# Mutating an antibody against a bacterial cupin

The target, a bacterial cupin domain-containing protein: METASGKGTLKGYVLDLAAIATIQPHAIVSRILLEGERGNVTLFAFDEGERLSEHSAPFDVLVQILDGKMEVRLKDVVHVLSGGEALVMPAAIPHALKALKATKMILTMIRS

The starting antibody Fv: VH: EVQLVESGGGLVQPGRSLRLSCTTSGFTFDNYLMSWFRQAPGKGLEWVGFILDESHGYTAEYAAFVKGRFTISRDDSRSIAYLQMTSLKPEDTAVYYCSRLSYSTTAYDYWGQGTLVTVSS VL: DILMTQTPLSLSVTPGQPASISCKSSQSVSYNGLYNGLYWYLQKPGQSPQLLIYEVSNRFSGVPERFSGSGSGTDFTLKIRRVEAEDVGVYYCMQMYILPPTFGQGTKVEIK

Co-folded model of the target and the binder:
Amino acid sequence: METASGKGTLKGYVLDLAAIATIQPHAIVSRILLEGERGNVTLFAFDEGERLSEHSAPFDVLVQILDGKMEVRLKDVVHVLSGGEALVMPAAIPHALKALKATKMILTMIRS
Amino acid sequence: EVQLVESGGGLVQPGRSLRLSCTTSGFTFDNYLMSWFRQAPGKGLEWVGFILDESHGYTAEYAAFVKGRFTISRDDSRSIAYLQMTSLKPEDTAVYYCSRLSYSTTAYDYWGQGTLVTVSS
Amino acid sequence: DILMTQTPLSLSVTPGQPASISCKSSQSVSYNGLYNGLYWYLQKPGQSPQLLIYEVSNRFSGVPERFSGSGSGTDFTLKIRRVEAEDVGVYYCMQMYILPPTFGQGTKVEIK
Repeated sequence: METASGKGTLKGYVLDLAAIATIQPHAIVSRILLEGERGNVTLFAFDEGERLSEHSAPFDVLVQILDGKMEVRLKDVVHVLSGGEALVMPAAIPHALKALKATKMILTMIRS
Repeated sequence: EVQLVESGGGLVQPGRSLRLSCTTSGFTFDNYLMSWFRQAPGKGLEWVGFILDESHGYTAEYAAFVKGRFTISRDDSRSIAYLQMTSLKPEDTAVYYCSRLSYSTTAYDYWGQGTLVTVSS
Repeated sequence: DILMTQTPLSLSVTPGQPASISCKSSQSVSYNGLYNGLYWYLQKPGQSPQLLIYEVSNRFSGVPERFSGSGSGTDFTLKIRRVEAEDVGVYYCMQMYILPPTFGQGTKVEIK
């Protein structure tokens, strides 16, 4: 599934996270909230059933679920996260994500 | 100066074992994911496996072609990574390299000079 | 596994002339601007690989400005604006997005 990515937001303004990225049918929509040389913070909106296929990154990734229900697979272990929950996906370990319900999440990548 | 030096290569018969060492200096070894790669004579590069640092529980991952024959370990107190190879096959003949993963460049930025392993009857 | 295909496999260049090397992956190795898992290495005769370019287009420390990388998705290019004698060797692209990391077959660059 290819994601649609939006430009970042203006600094110094209050962000209404519920309004920035809207759940779209059969799609994953994203909006970069903050981006720098060493990382980014991105808001995602997954329609129910949408997924990111297994991949890895050479740095830790923080997943924070704002609302909805997300299945996070880390190699052979499955975690199910609801709103208010978070998980650090370890560097280099394969991971996959699947929205069990329409889900909004924040993904934080830090190249430390 | 960042240095990685592989050692322990040599000529071995099929079915035997060999342990390679990657001795490092010039950086804080404890903080780095360490990988082994190999290059058969006249061929391209292949990833063998990696071992993560202590904060990730020293988790290791391996290429499918090693199928439980190779084990990667590390000794943080001595800044050494190891590749334990067992049940060696002629197709394991290669120069073996170690490298570190830099989380900032997201790349294997420095490599050792390599050590040759020849598996032949 | 992701297959990385380099073209050409061999390149003979007059000193001072440009060189261009293509790398194509069997599936995307870039995650929509958030992480670009494509790297370039040079292996000079008798030496170990050395990093040139990380995440598609970023030159590693000490790499001359004549080297540049570009591309996205499945198509990537390494360019050398003016080839010098010290640039001879085998160039490899590598992906580190889907485990296992995989390399292209290499492109041998020679001076004629």

The site combines strand residues, including Phe44, Phe59's neighbor Asp60, and Met109, with loops bearing Pro58, Ala91 and Arg111. Antibody residues are marked heavy or light and numbered sequentially along each chain; unmarked residues are the target's. All structures and outcomes are computed, and none has been confirmed by experiment. Each candidate is compared with its parent, the best design so far.

## Heavy Ser104Ile and light Met96Gln

What follows from isoleucine in CDR-H3 and glutamine in CDR-L3? The candidate scores above the starting design and becomes the parent. Heavy Ser104 only grazed Arg38, Arg111 and Ser112, whereas isoleucine packs against Arg38 and Ser112. Light position 96 touches Pro58 either way. The added nonpolar surface may help, but neither mutation is tested alone.

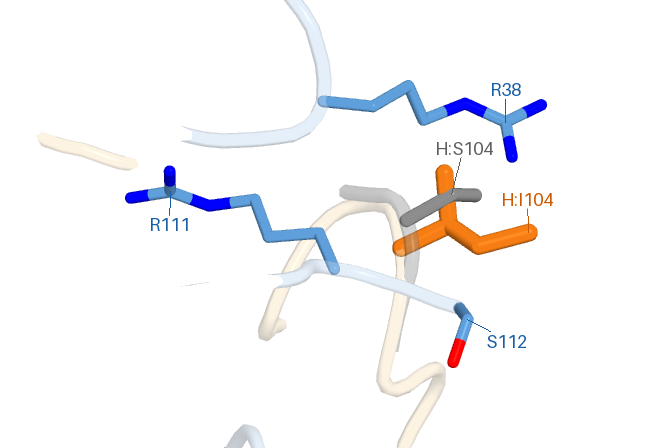
Heavy Ser104Ile beside Arg38, Arg111 and Ser112, with the old side chain gray, the new one orange and target residues blue. The close-ups each come from a single predicted structure, whose polar contacts are dashed; the discussion ignores those that don't recur across predictions.

## Heavy Tyr103Thr and light Glu55Arg

How does a smaller CDR-H3 residue fare alongside a charge reversal in CDR-L2? This pair ranks far lower, with no reliable binding pose. Heavy Tyr103 lay against Pro58 and Ala91, and light Glu55 formed a salt bridge with Arg111. Threonine has less reach and arginine could repel Arg111, so either may be responsible.

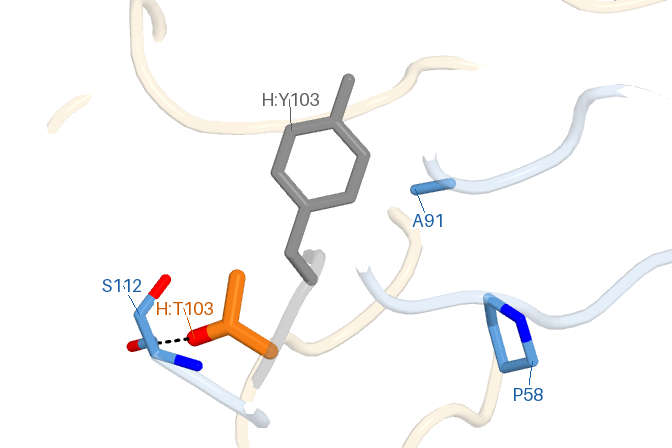
Heavy Tyr103Thr with Pro58, Ala91 and Ser112.

## Heavy Ile104Leu and light Tyr35Arg

What about leucine in CDR-H3 with arginine in CDR-L1? The candidate scores far below the parent and cannot be placed confidently. Heavy Ile104 met Arg38 and Ser112, while light Tyr35 covered Ala57, Pro58 and Phe59. A charge plausibly suits that nonpolar patch poorly, though the leucine may contribute.

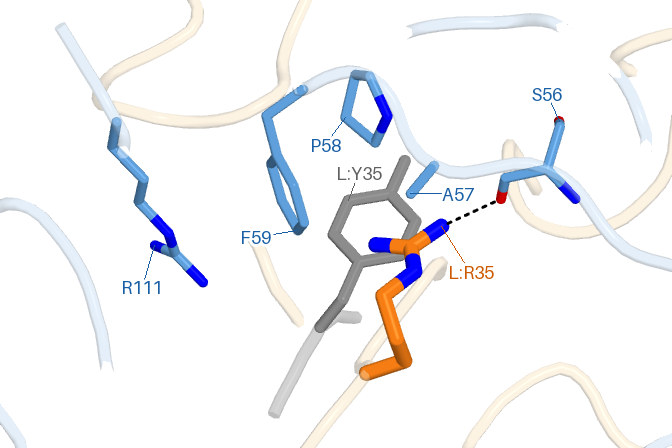
Light Tyr35Arg near Ala57, Pro58 and Phe59.

## Heavy His56Gln and light Asn32Arg

What happens when polar residues in CDR-H2 and CDR-L1 are exchanged for others? The result is expected to be a much weaker binder, its pose uncertain. Heavy His56 hydrogen-bonded to Asp60 and packed against Pro90; light Asn32 hydrogen-bonded to Ser30. The replacements may not reproduce that geometry, but their effects cannot be separated.

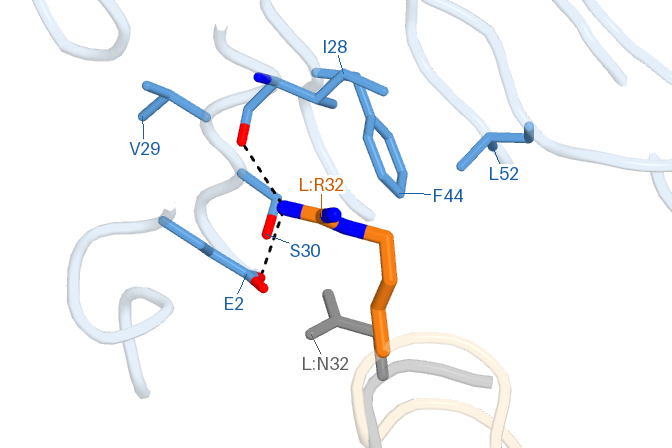
Light Asn32Arg near Ser30, Phe44 and Leu52.

## Heavy His56Tyr

How does a different ring fare at this CDR-H2 position? It ranks far lower, again without a dependable pose. This mutation stands alone, so histidine itself seems to matter. Its compact, polar ring bonds to Asp60 while resting on Pro90, a combination that the longer tyrosine may be unable to match.

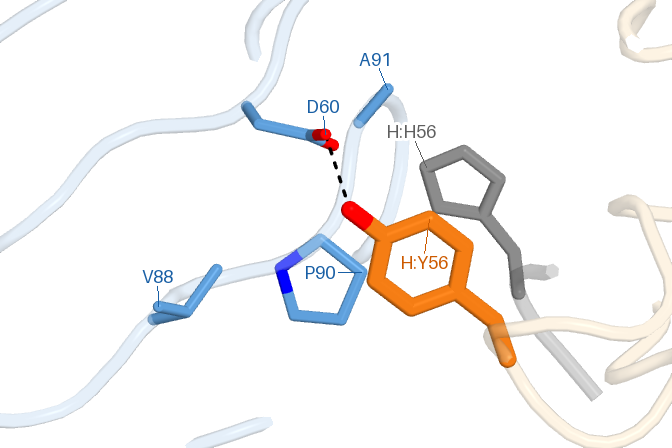
Heavy His56Tyr with Asp60, Pro90 and Ala91.

## Heavy Leu101Tyr and light Leu99Gly

What comes of enlarging a CDR-H3 leucine and removing a CDR-L3 side chain? The candidate scores far below the parent, and no convincing complex emerges. Heavy Leu101 touched Pro58 and light Leu99 touched Pro94. Tyrosine could crowd its site, while glycine gives up packing and may loosen the loop.

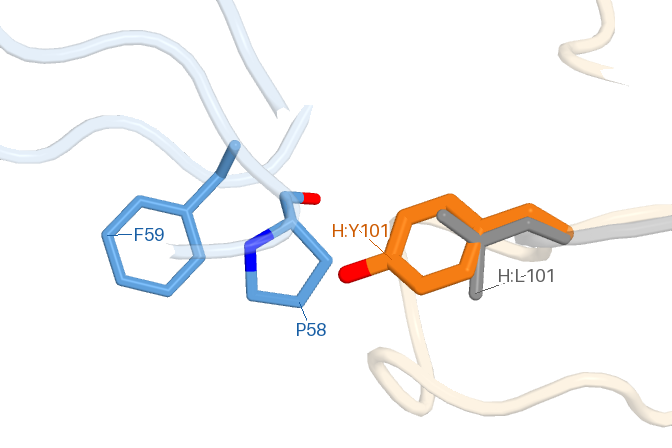
Heavy Leu101Tyr, laid onto the parent's pose, beside Pro58 and Phe59.

## Light Gln96Arg and Tyr97Ile

How do these adjacent CDR-L3 mutations fare? They rank far lower and leave the pose unresolved. Light Gln96 packed against Pro58; light Tyr97 lay on His55 and made a backbone-to-backbone hydrogen bond with Ser56. A bulky charge, or isoleucine's branching close to the backbone, might disturb this arrangement.

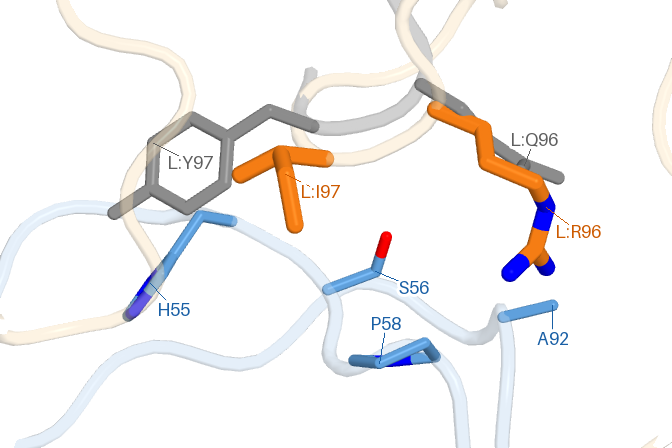
Light Gln96Arg and Tyr97Ile near His55, Ser56 and Pro58.

## Heavy Ile104Arg

What does a positive charge do at this CDR-H3 position? The candidate scores about level with the parent, which stays. Like isoleucine, arginine packs against Arg38 and Ser112, although it brings a like charge close to Arg38. This suggests that reaching those residues matters more than being uncharged.

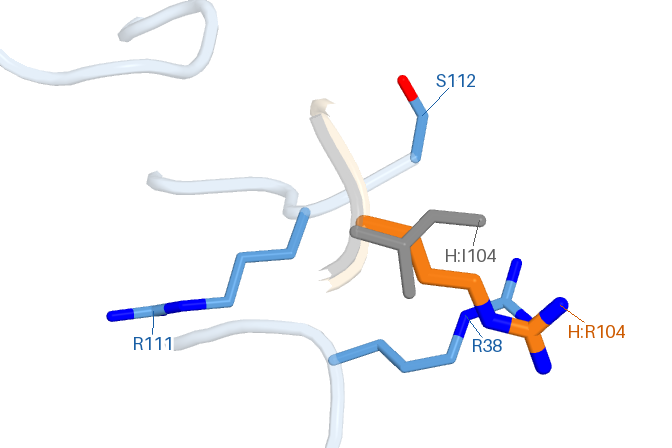
Heavy Ile104Arg with Arg38, Arg111 and Ser112.

## Heavy Ile104Leu and Thr106Ile

What is the effect of these aliphatic replacements in CDR-H3? The candidate is expected to be a weaker binder. Heavy Leu104 keeps Arg38 but loses Ser112, and heavy Ile106 keeps Pro58 and Phe59 but loses Arg111. Light Ile98 and Leu99 gain contacts, while heavy Tyr103 leaves Ala91, among other losses. A looser hold on Arg111 and Ser112 may explain the drop.

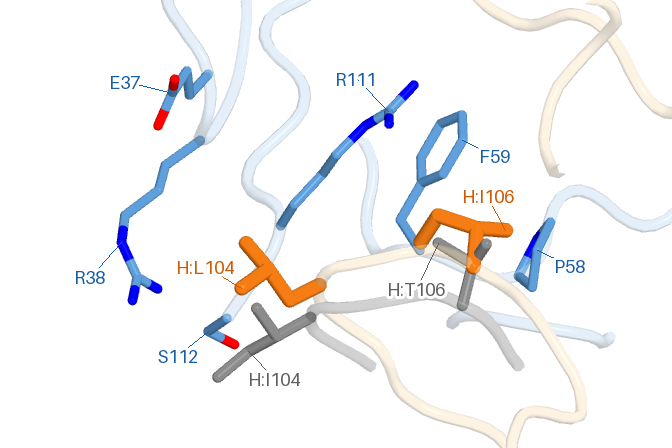
Heavy Ile104Leu and Thr106Ile near Arg38, Pro58, Phe59, Arg111 and Ser112.

## Heavy Leu52Val and light Tyr97Leu

What follows from smaller side chains in CDR-H2 and CDR-L3? The candidate ranks higher and becomes the parent. Light Leu97 preserves the His55 contact and Ser56 backbone bond, and adds Ala57. Heavy Val52 only brushes Ile93, where leucine packed. Heavy Ala60 gains a backbone hydrogen bond to Lys75, heavy His56 reaches Ala91 and heavy Glu61 reaches Pro94, though other contacts lapse. The interface appears to resettle, and neither mutation can take sole credit.

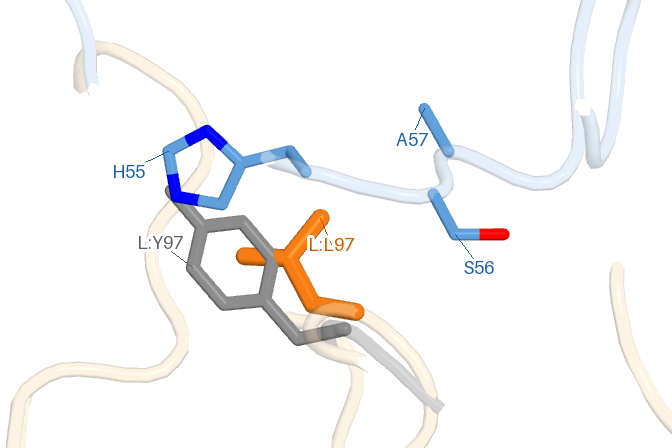
Light Tyr97Leu with His55, Ser56 and Ala57.

## Heavy Leu33Val and light Tyr31Lys

How do valine in CDR-H1 and lysine in CDR-L1 compare with the new parent? They score far below it, with no trustworthy pose. Heavy Leu33 hardly met Ala92, but light Tyr31 nestled among His55, Phe59, Val61, His95 and Met109, hydrogen-bonding to His95. Replacing that ring with a flexible charge is the likelier cause, though it is not isolated.

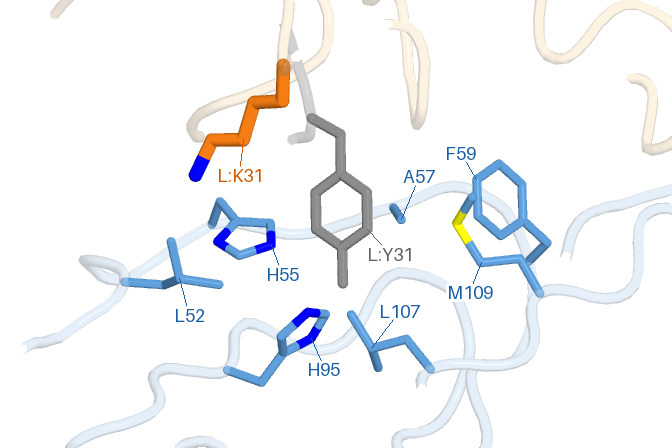
Light Tyr31Lys near His55, Phe59, His95 and Met109.

## Heavy Phe50Ile

What happens when this CDR-H2 ring becomes aliphatic? The candidate is expected to be a far weaker binder. Phenylalanine packed against Ala92, which isoleucine scarcely reaches. Heavy His56 and Tyr103 also lose Ala91, and heavy Ile104 loses Arg38, although light Leu34 gains Thr42 and Phe44. The ring may help position the surrounding heavy-chain loops.

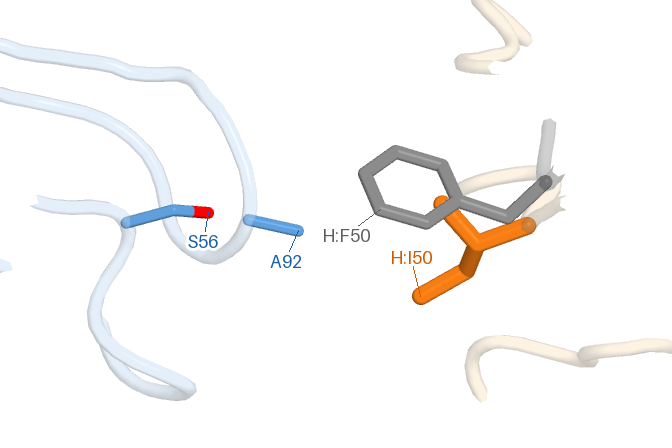
Heavy Phe50Ile with Ser56 and Ala92.

## Heavy Tyr103His and Ile104Glu

How does a more polar CDR-H3 fare? It ranks far lower. Heavy His103 touches Ser112 instead of tyrosine's partner Ala91, and heavy Glu104 finds no stable contact where isoleucine met Arg38 and Ser112. Lost packing probably matters, and an opposite charge near Arg38 does not guarantee a salt bridge.

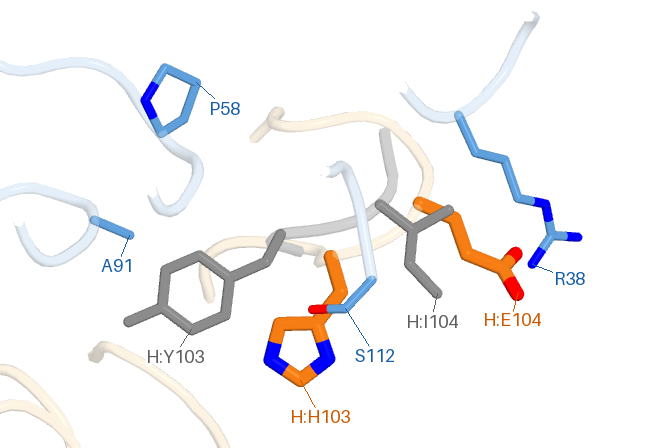
Heavy Tyr103His and Ile104Glu near Arg38, Ala91 and Ser112.

## Heavy Leu33Phe and light Leu99Ser

What results from a ring in CDR-H1 and serine in CDR-L3? The pair scores far below the parent. Heavy Phe33 packs against Ala91 and Ala92, beyond leucine's faint touch on Ala92. Light Ser99, however, only skims Ser56, where leucine packed against Ser56 and Pro94. Heavy Ala60's bond to Lys75 also disappears. Such losses apparently outweigh the gains, whichever mutation causes them.

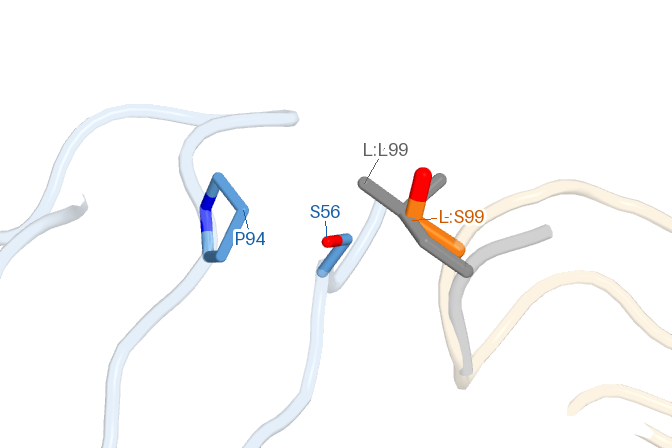
Light Leu99Ser with Ser56 and Pro94.

## Light Asn32Phe

What does an aromatic ring do at this CDR-L1 position? The candidate is expected to be a stronger binder and is kept. In the parent, asparagine rests against Phe44; phenylalanine also reaches the target's Phe46, Leu52, Leu97 and Leu107. Light Tyr31 and Leu34 gain packing, while light Ile98 leaves His55. Filling this hydrophobic pocket probably explains the improvement, consistent with the earlier arginine candidate's poor showing.

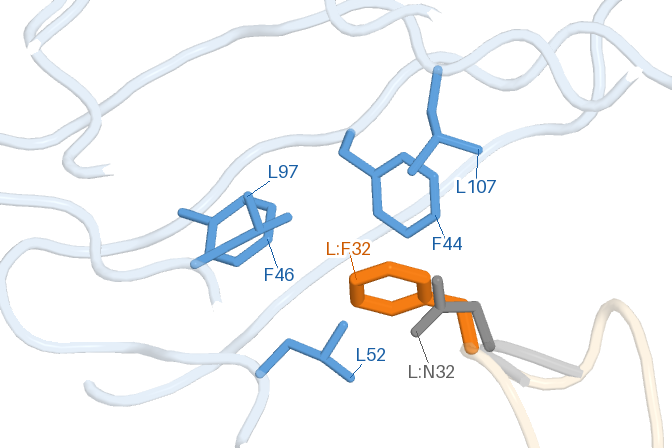
Light Asn32Phe among the target's Phe44, Phe46, Leu52, Leu97 and Leu107.

## What this target wants from a binder

The best design carries heavy Leu52Val and Ser104Ile with light Asn32Phe, Met96Gln and Tyr97Leu. It ranks far higher than the start, and its predicted interface is confident.

Its sequence: VH: EVQLVESGGGLVQPGRSLRLSCTTSGFTFDNYLMSWFRQAPGKGLEWVGFIVDESHGYTAEYAAFVKGRFTISRDDSRSIAYLQMTSLKPEDTAVYYCSRLSYITTAYDYWGQGTLVTVSS VL: DILMTQTPLSLSVTPGQPASISCKSSQSVSYFGLYNGLYWYLQKPGQSPQLLIYEVSNRFSGVPERFSGSGSGTDFTLKIRRVEAEDVGVYYCMQQLILPPTFGQGTKVEIK

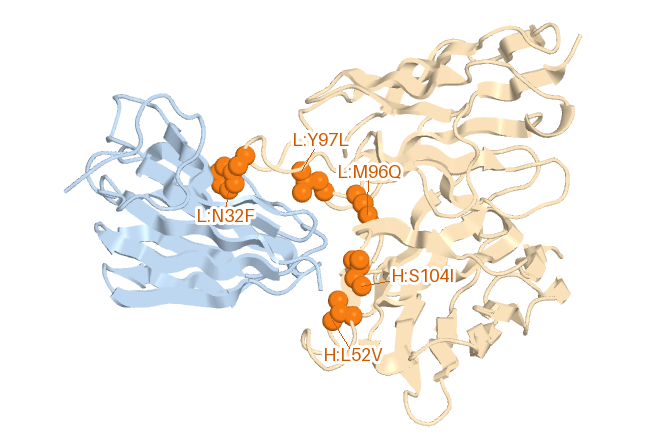
The final complex, with the target pale blue, the antibody pale orange and side chains that differ from the start as orange spheres.

The predictions favor hydrophobic CDR-L1 side chains against the target's strands: light Phe32 in the pocket, Leu34 beside it, and Tyr31 with its bond to His95. Light Tyr35 covers Pro58 and Phe59, and leucines at light 97 and 99 meet the loop around Ser56. On the heavy chain, they favor Phe50 against Ala92, Tyr103 against Ala91, Thr106 against Pro58 and Arg111, and a side chain at 104 that reaches Arg38 and Ser112. The polar anchors are heavy His56 to Asp60, heavy Glu61 to Lys75, and light Glu55 to Arg111.

The clearest changes to avoid are heavy His56Tyr and Phe50Ile. Paired mutations also argue, less directly, against positive charges in CDR-L1, reversing the charge of light Glu55, and shrinking heavy Tyr103 or light Leu99.